# Review of a minibinder interface with bacterial phytase

The target is a bacterial phytase, with this sequence: MLKKSYLSFLICFSFFVSGDPEDKIVYVVKPNAETPQVITKGDAADDPAIWINNKSTTNSLVFGTDKKSGVYTYDLNAKKIGYTELGNINNIDLRSVNLDDFGSYTFIFASNRTTSTLDLWIYEDEAMDALAKSKNFNIEKDPSFKGRTNIVVYGVCAGYDQEFGVIAFITEDEGSRVQMWSYNEDGLSLLKTFNNANAAQSEGCVYDDENRTLLISEEQDRGILRAYKINSNLDFSNPVIIDSRSGNIDDDPEGVTIYKTSTNDGYILLSSQGDNSFNVYNRTEPYNYLGSFKIGHSGKIDNVNDTDGIDVVSNRLNSKYPKGLLVVQDGTNDGKKIVKRQNFKYVSFEEVIKALEL

Starting minibinder: MTELERLLRRVMELEGDHLDPRVEERIEEIRELAGRDEAEAEAAAAELLLDVAKFRLEMFVFGREEREWERRTGIRRRR

Computed backbone of the complex, before any changes:
Amino acid sequence: MLKKSYLSFLICFSFFVSGDPEDKIVYVVKPNAETPQVITKGDAADDPAIWINNKSTTNSLVFGTDKKSGVYTYDLNAKKIGYTELGNINNIDLRSVNLDDFGSYTFIFASNRTTSTLDLWIYEDEAMDALAKSKNFNIEKDPSFKGRTNIVVYGVCAGYDQEFGVIAFITEDEGSRVQMWSYNEDGLSLLKTFNNANAAQSEGCVYDDENRTLLISEEQDRGILRAYKINSNLDFSNPVIIDSRSGNIDDDPEGVTIYKTSTNDGYILLSSQGDNSFNVYNRTEPYNYLGSFKIGHSGKIDNVNDTDGIDVVSNRLNSKYPKGLLVVQDGTNDGKKIVKRQNFKYVSFEEVIKALEL
Amino acid sequence: MTELERLLRRVMELEGDHLDPRVEERIEEIRELAGRDEAEAEAAAAELLLDVAKFRLEMFVFGREEREWERRTGIRRRR
């Protein structure tokens, strides 16, 4: 009966992870795959977005941004199948939407810092499936639409809202402004500009379509993760605080994403950058903290540090990802004698479920 | 039905009763290509579907084509 070995592992892991020991316990999971290094040195890789191919889940795709060059396309084996030079693309997110008789479409949004625009690509899903299966899909050089933001843009997150349809939120660099845009009969339209409270810098965001909730993290001030309920009035004056640096966040909260267990239930995941961990919260109010994990070494695949963007899906994609895929940016891609360029790591979400007993 | 046939059927569905001559020409080129290289023909059909779908989404699903015509002419069409 070796019930104590589990505890010993946790104690050893806490000693390795934290130079500032907290009450927070951080479990270790292993990566399943990693992408090639991005082409740009330094702080380059940032945000992933996972496209679920509903026609053929094994041919799903992952997009990854390079803040200094463009967007990569990867398969489920983390192999690069495409790259488009688009300029300084900070963040990327997407939604696939059924438009009844017109079919199913994927709306891909990006924050383009070179042009200060919200960029939108629109793809018909049967065509996208065919190109993904033959490993020929790549994001086009020219977006279908550009939204001129008149701010210095930073982050973006997409949504599909029961009232407002296909939407995106784009955040201001070194400021609190957030713009809500929609794709509608006039193209891209700005619906609302508001402030993420008094944040000096917004970081990650994610839209919870079914619960009509925008989640935004802030880096500088108190390092807060906030939730904004969306209503017909677009009143953003009363956010809920989920967590902060005084709670379970170390240094900067960064990427945020949602794992859906049902229509309205699931988990919020947040990058806690300072301790190289990911915090897990209940998807619904009061957003209880459920635990934390980090991504360790697995054979030749190095551990994950300093994560910016993250994305997760709950769908079974293949035998490696039976309960979904988590993709994270790796801020320090290990190279003992040379500086390795950043990349993205793939994690089977089943391993997170097991580690945190979710 | 083959993947190529499915993609071209989808193109035809989006075009409806009035097939643009340029789309029709691309369809014939794709069918000829299929006799030599079905995989390349499938990729070409997927690209054609992307082009047609983008145009139709912009022009008909959201009513832009009808509104643009009404704006330019001042004549309201009956529905």

All structures and binding effects described here are computed predictions, and none has been measured in an experiment.

## Binder helix 3 and the target's strands

The first step, E58R, leaves predicted affinity about the same. The binder's glutamate on helix 3 has no lasting contact with the target, and the arginine only grazes target F145. Binder R56 also comes to rest on target F102, without evident benefit. The starting design remains the best design so far.

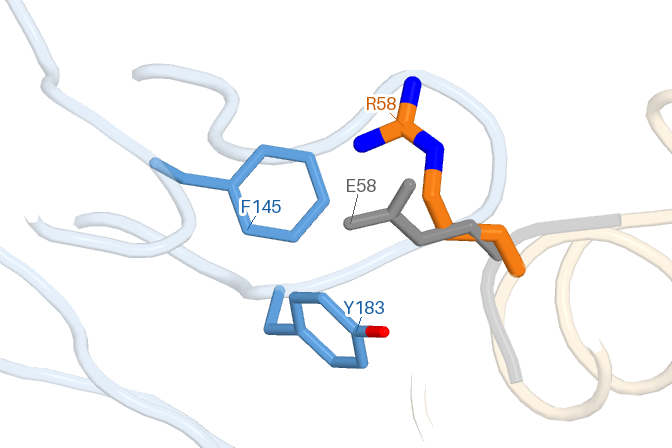
E58R near target F145 and Y183, with the old side chain in gray, the new one in orange and target residues in blue. Only one of the repeated predictions is pictured each time, with dashes for its possible hydrogen bonds; the description keeps to bonds found in a majority of the models.

The next step combines E47N and L50Y, and computed binding goes down. Binder L50 lies against target Y123 and A127. The larger tyrosine reaches target W121, I122, Y123 and E140, and forms hydrogen bonds with S144 and the backbone at D142 and S144. Binder position 47 trades a faint contact with target L131 for one with E140, while binder E3 loses its salt bridge to target K133 and binder A53 leaves target Y105. The added contacts do not explain the decline, and the step cannot separate the two replacements. Neither is kept.

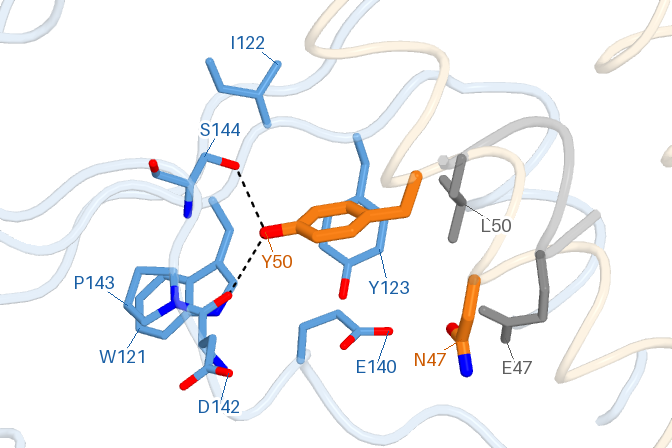
L50Y and E47N, with target W121, I122, Y123, E140 and D142 to S144.

With E47V and L57K, the design is predicted to bind more weakly. Valine at binder position 47 brushes target L131 just as the glutamate does. The clearer change is at binder position 57, where leucine sits against target Y105 and I122 but lysine finds no stable partner. A charged side chain probably suits this nonpolar surface poorly, although L57K is not tested alone. The pair is dropped.

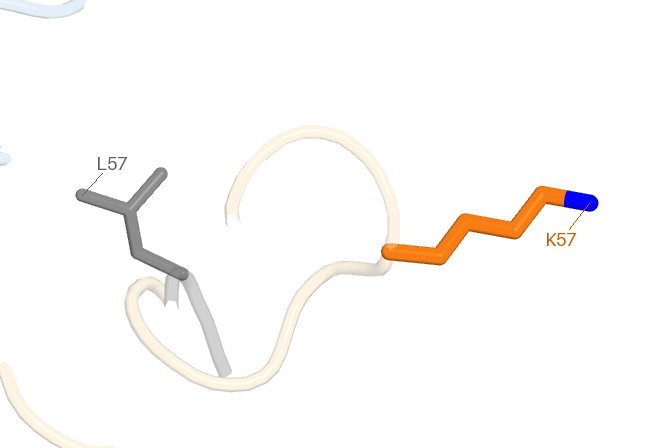
L57K, with the earlier binder laid onto the new pose and no target residue close enough to draw.

Replacing two binder residues through A53R and L57A has a strongly negative predicted effect. The variant cannot be placed reliably on the target, so only the old contacts offer clues. Binder A53 fits against target Y105 and E124, where arginine may lack room, and alanine at binder position 57 removes most of the side chain that covers target Y105 and I122. Either change could be responsible. The starting design stays.

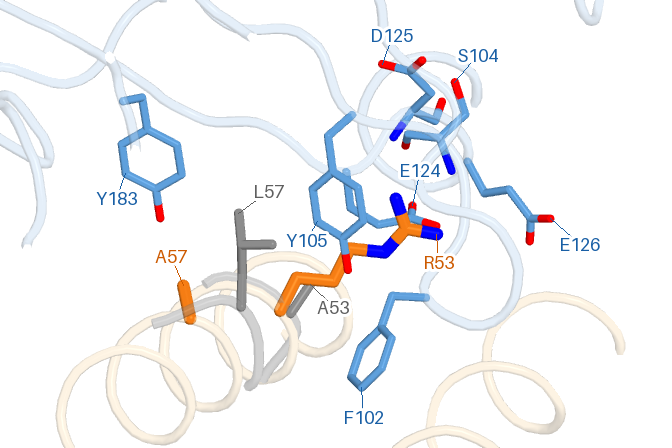
A53R and L57A laid onto the earlier design's pose, near target F102, Y105, E124, E126 and Y183.

## The target's E140 and E185 loops

E58R returns together with F62H, and predicted affinity increases. Binder F62 has only a glancing contact with target E185, and neither H62 nor R58 holds a steady contact in this model. The gain appears on helix 1, where binder L14 now meets target F102. Since E58R alone makes little difference, F62H or the combination probably accounts for the improvement, but the local contacts do not show how. Both replacements enter the best design so far.

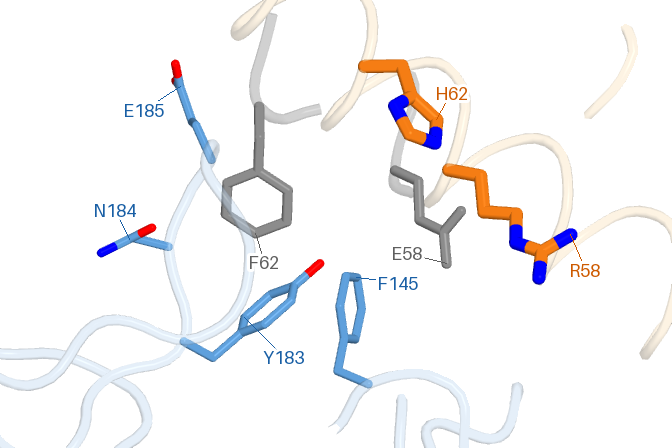
E58R and F62H, with target F145, Y183, N184 and E185.

On this new background, E47N with K54N makes the modelled interface deteriorate. Binder position 47 remains at the fringe of target L131. Binder K54, however, forms a salt bridge with target E140, whereas the shorter, neutral asparagine only skims target S144. Losing that charge pair is a plausible cause, though E47N may contribute. Both replacements are set aside.

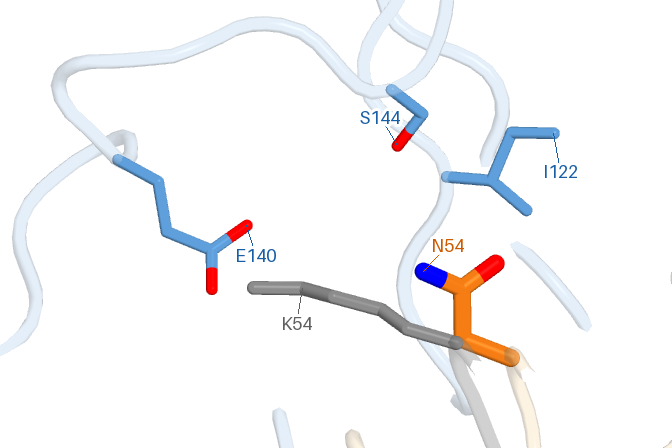
K54N, with target I122, E140 and S144.

L50Y, now made alone, is predicted to bind more tightly. In place of leucine's contacts with target Y123 and A127, the tyrosine lies against W121, I122, Y123 and E140, and again makes hydrogen bonds to S144 and the backbone of D142 and S144. Binder K54 also gains a hydrogen bond to the target's S144 backbone. Tyrosine seems to suit a site that offers a nonpolar surface for its ring and a polar rim for its hydroxyl. The earlier loss with this same replacement may therefore reflect the accompanying E47N or the different background. L50Y is carried forward.

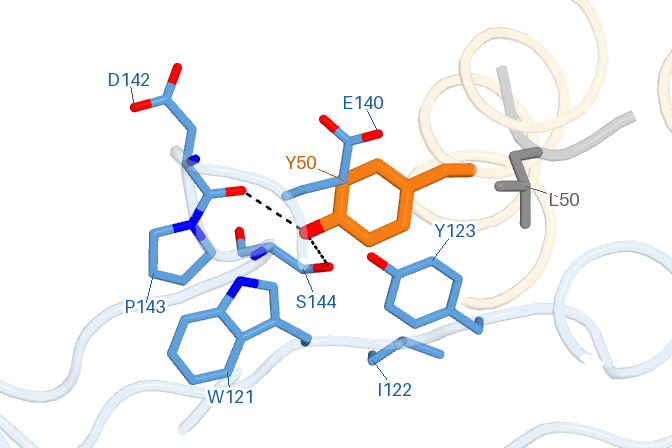
L50Y among target W121, I122, Y123, E140, D142, P143 and S144.

## Binder helix 1 and the length of helix 3

Computed binding goes down sharply with L7F. On binder helix 1, the leucine rests on target A130, and phenylalanine extends to A127 as well. Meanwhile binder E3 loses its salt bridge with target K133, and binder R10 comes away from target E126. The bulky ring may wedge helix 1 away from the target's helix, costing more than its extra contact supplies. Leucine is retained.

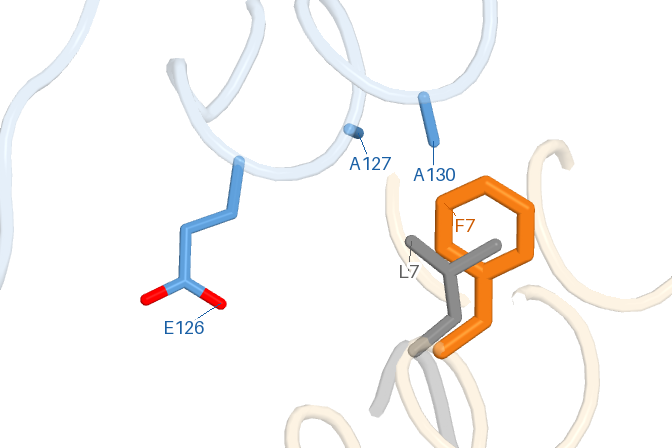
L7F beside target E126, A127 and A130.

The following step pairs A53M with R58E, and predicted affinity decreases greatly. In the best design so far, binder A53 lightly touches target Y105 and E124, while binder R58 now lies against target F145 and D186 and donates a hydrogen bond to the E185 backbone. The variant docks differently, with binder M53 on target F164 and G165 and binder E58 on target F102. Because the starting design tolerates E58, crowding at position 53 is the likelier cause, which would also fit the variant containing A53R. Neither enlargement is tested alone, and this pair is discarded.

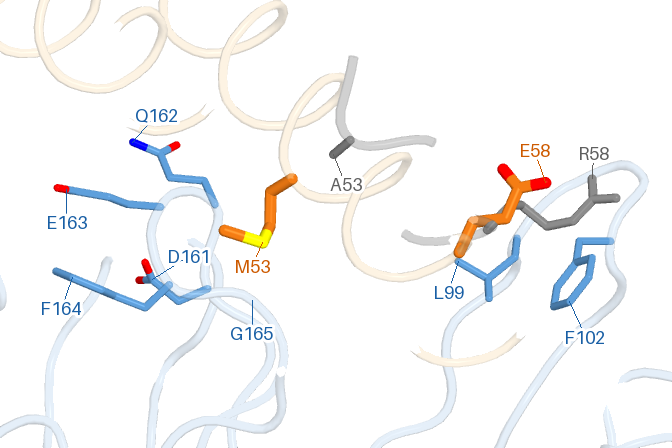
R58E and A53M, with the earlier binder laid onto the new pose near target L99, F102 and D161 to G165.

For V61K, the predicted effect is strongly negative. Binder V61 nestles against target N184 and E185, and the lysine variant yields no trustworthy arrangement of the complex. A positive charge might look attractive beside a glutamate, but the result suggests that the fit of a compact, branched side chain matters more here. Valine stays.

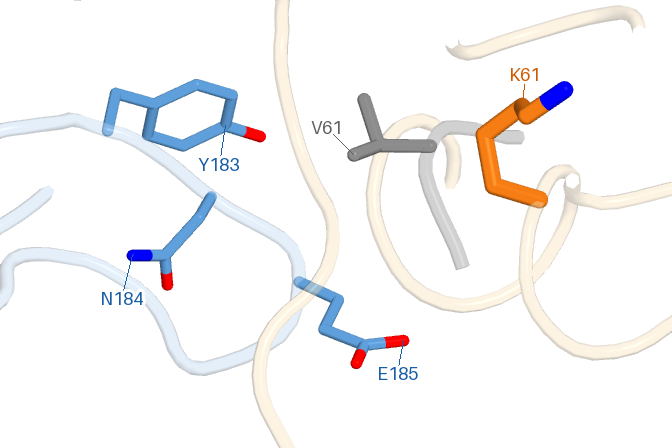
V61K laid onto the earlier design's pose, beside target Y183, N184 and E185.

A design carrying E3Y and L57M is predicted to bind much more weakly. Binder E3 sits near the like-charged target D129 and forms a salt bridge with K133; tyrosine instead leans on target K133 and S134. Binder L57 by now contacts target F102, Y105, F107, I122 and Y183, and methionine keeps these and adds L99. Binder R58 slips off target F145. The lost salt bridge or methionine's greater flexibility could matter, but the contacts do not clearly explain so large a drop. Neither replacement is adopted.

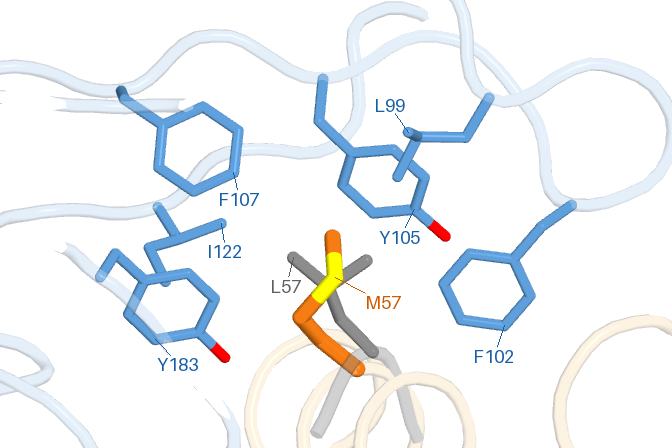
L57M among target L99, F102, Y105, F107, I122 and Y183.

With E47K and E65N, the modelled interface improves. Both binder glutamates sit near negative charges, E47 by target E140 and E65 by target E185. Lysine at position 47 turns the first pairing into a salt bridge, and asparagine at position 65 replaces the second with a hydrogen bond. Relief of charge repulsion is a reasonable explanation at both sites, though their shares are unknown. Binder L49 also regains contact with target E126. This variant becomes the best design so far.

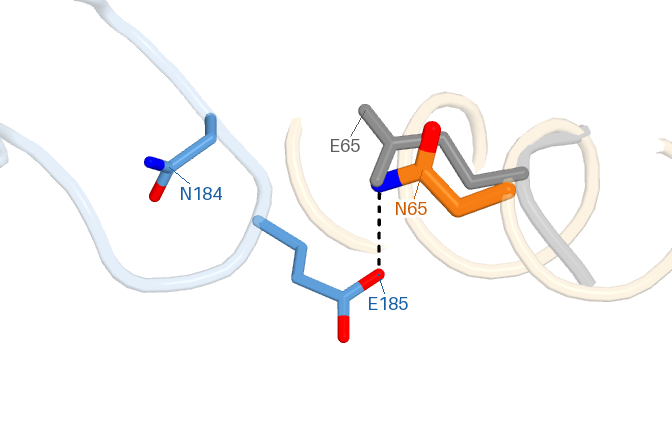
E65N beside target N184 and E185.

## Target F102 and the stretch from E124 to L131

Predicted affinity decreases steeply with F60M. Binder F60 covers target L99 and F102, while methionine holds only F102. Binder L14 and L57 lose their contacts with target F102 as well. The broad, rigid ring appears to organize a nonpolar cluster shared by binder helices 1 and 3, which a flexible chain does not maintain. Phenylalanine is kept.

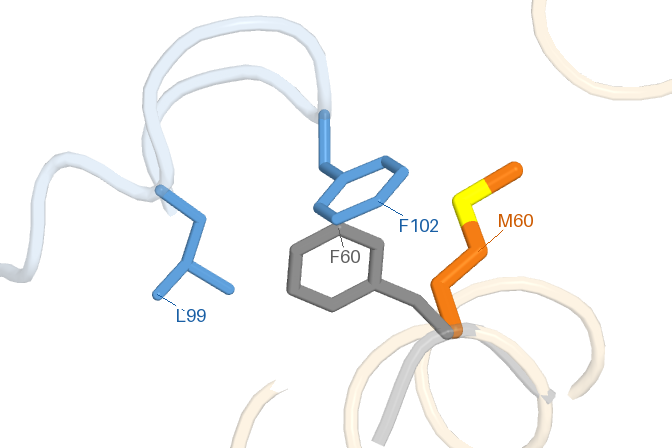
F60M with target L99 and F102.

The charge reversal R10E sends computed binding far down. Binder R10 forms a salt bridge with target E124, lies along E124 and E126, and makes a hydrogen bond to the F102 backbone. Glutamate gives up both the salt bridge and the hydrogen bond, and places a negative charge beside those acidic target residues. Lost attraction and added repulsion probably act together, and the replacement is rejected.

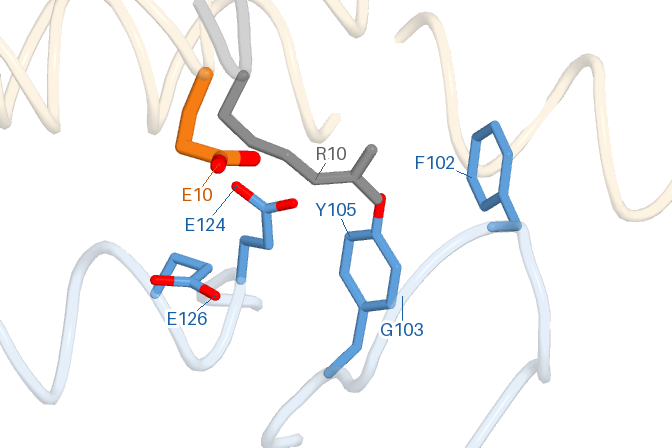
R10E near target F102, G103, Y105, E124 and E126.

Together, L49A and F60Y have a negative predicted effect. Binder L49 spans target E124, E126 and A127, whereas alanine scarcely reaches A127. Tyrosine at binder position 60 preserves the contacts with target L99 and F102, yet binder R10 loses its hydrogen bond to the F102 backbone and binder L14 parts from that residue. The smaller side chain at 49, the added hydroxyl at 60, or both may be responsible. The pair is not carried forward.

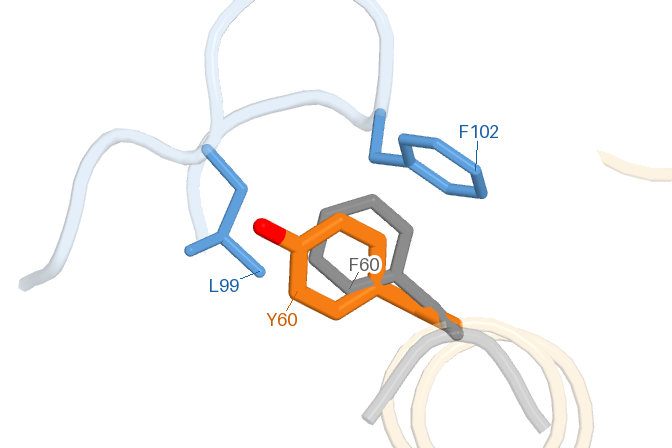
F60Y with target L99 and F102.

With A46M, the modelled interface deteriorates markedly. Binder A46 sits against target L131, and methionine adds A130, but binder L49 then loses target E124 and E126. As with L7F, a larger residue facing the target's helix gains a contact while others lose theirs, which suggests that it props the surfaces apart. Alanine remains.

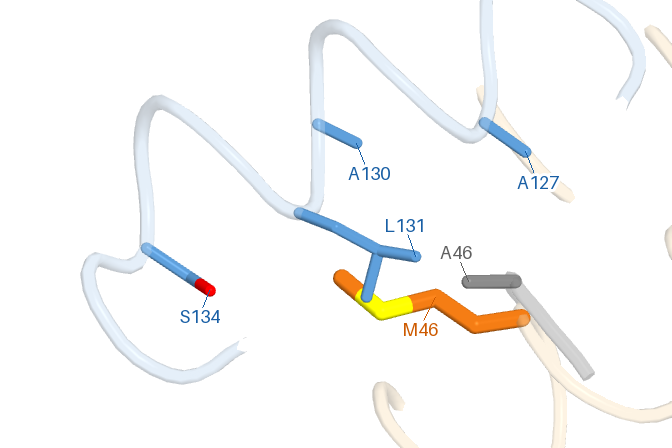
A46M beside target A127, A130, L131 and S134.

## The interface as a whole

The best design overall carries E47K, L50Y, E58R, F62H and E65N. It is predicted to bind far more tightly than the starting design, and its interface is modelled with confidence.

Final minibinder: MTELERLLRRVMELEGDHLDPRVEERIEEIRELAGRDEAEAEAAAAKLLYDVAKFRLRMFVHGRNEREWERRTGIRRRR

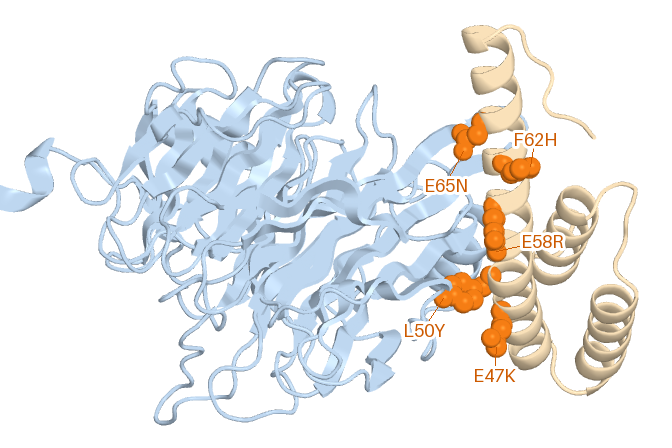
The final complex, with the target in pale blue, the binder in pale orange and the side chains that differ from the start as orange spheres.

The predictions favor a nonpolar center in which binder L57 meets target F102, Y105, F107, I122 and Y183, while binder F60 and L14 close around target F102. Beside it, they favor tyrosine at binder position 50, with its ring against target W121 to Y123 and hydrogen bonds to D142 and S144.

Around this center, the target's acidic residues are best matched in the models by positive or neutral polar side chains. Binder R10 pairs with target E124, binder R6 with target E126 and D129, and binder K47 with target E140. Binder R58, H62 and N65 all form hydrogen bonds with target E185 in the final model, and binder K54 does so with the target's S144 backbone. The support for several of these choices comes from paired replacements, and for R6 from contacts alone.

Where the surfaces approach closely, the predictions favor keeping the binder's alanines at 46 and 53, leucines at 7 and 49, and valine at 61. They argue against extra bulk at 7, 46 and probably 53, against lysine at 61 and probably 57, against methionine at 60, and against acidic residues facing target E124, E140 or E185.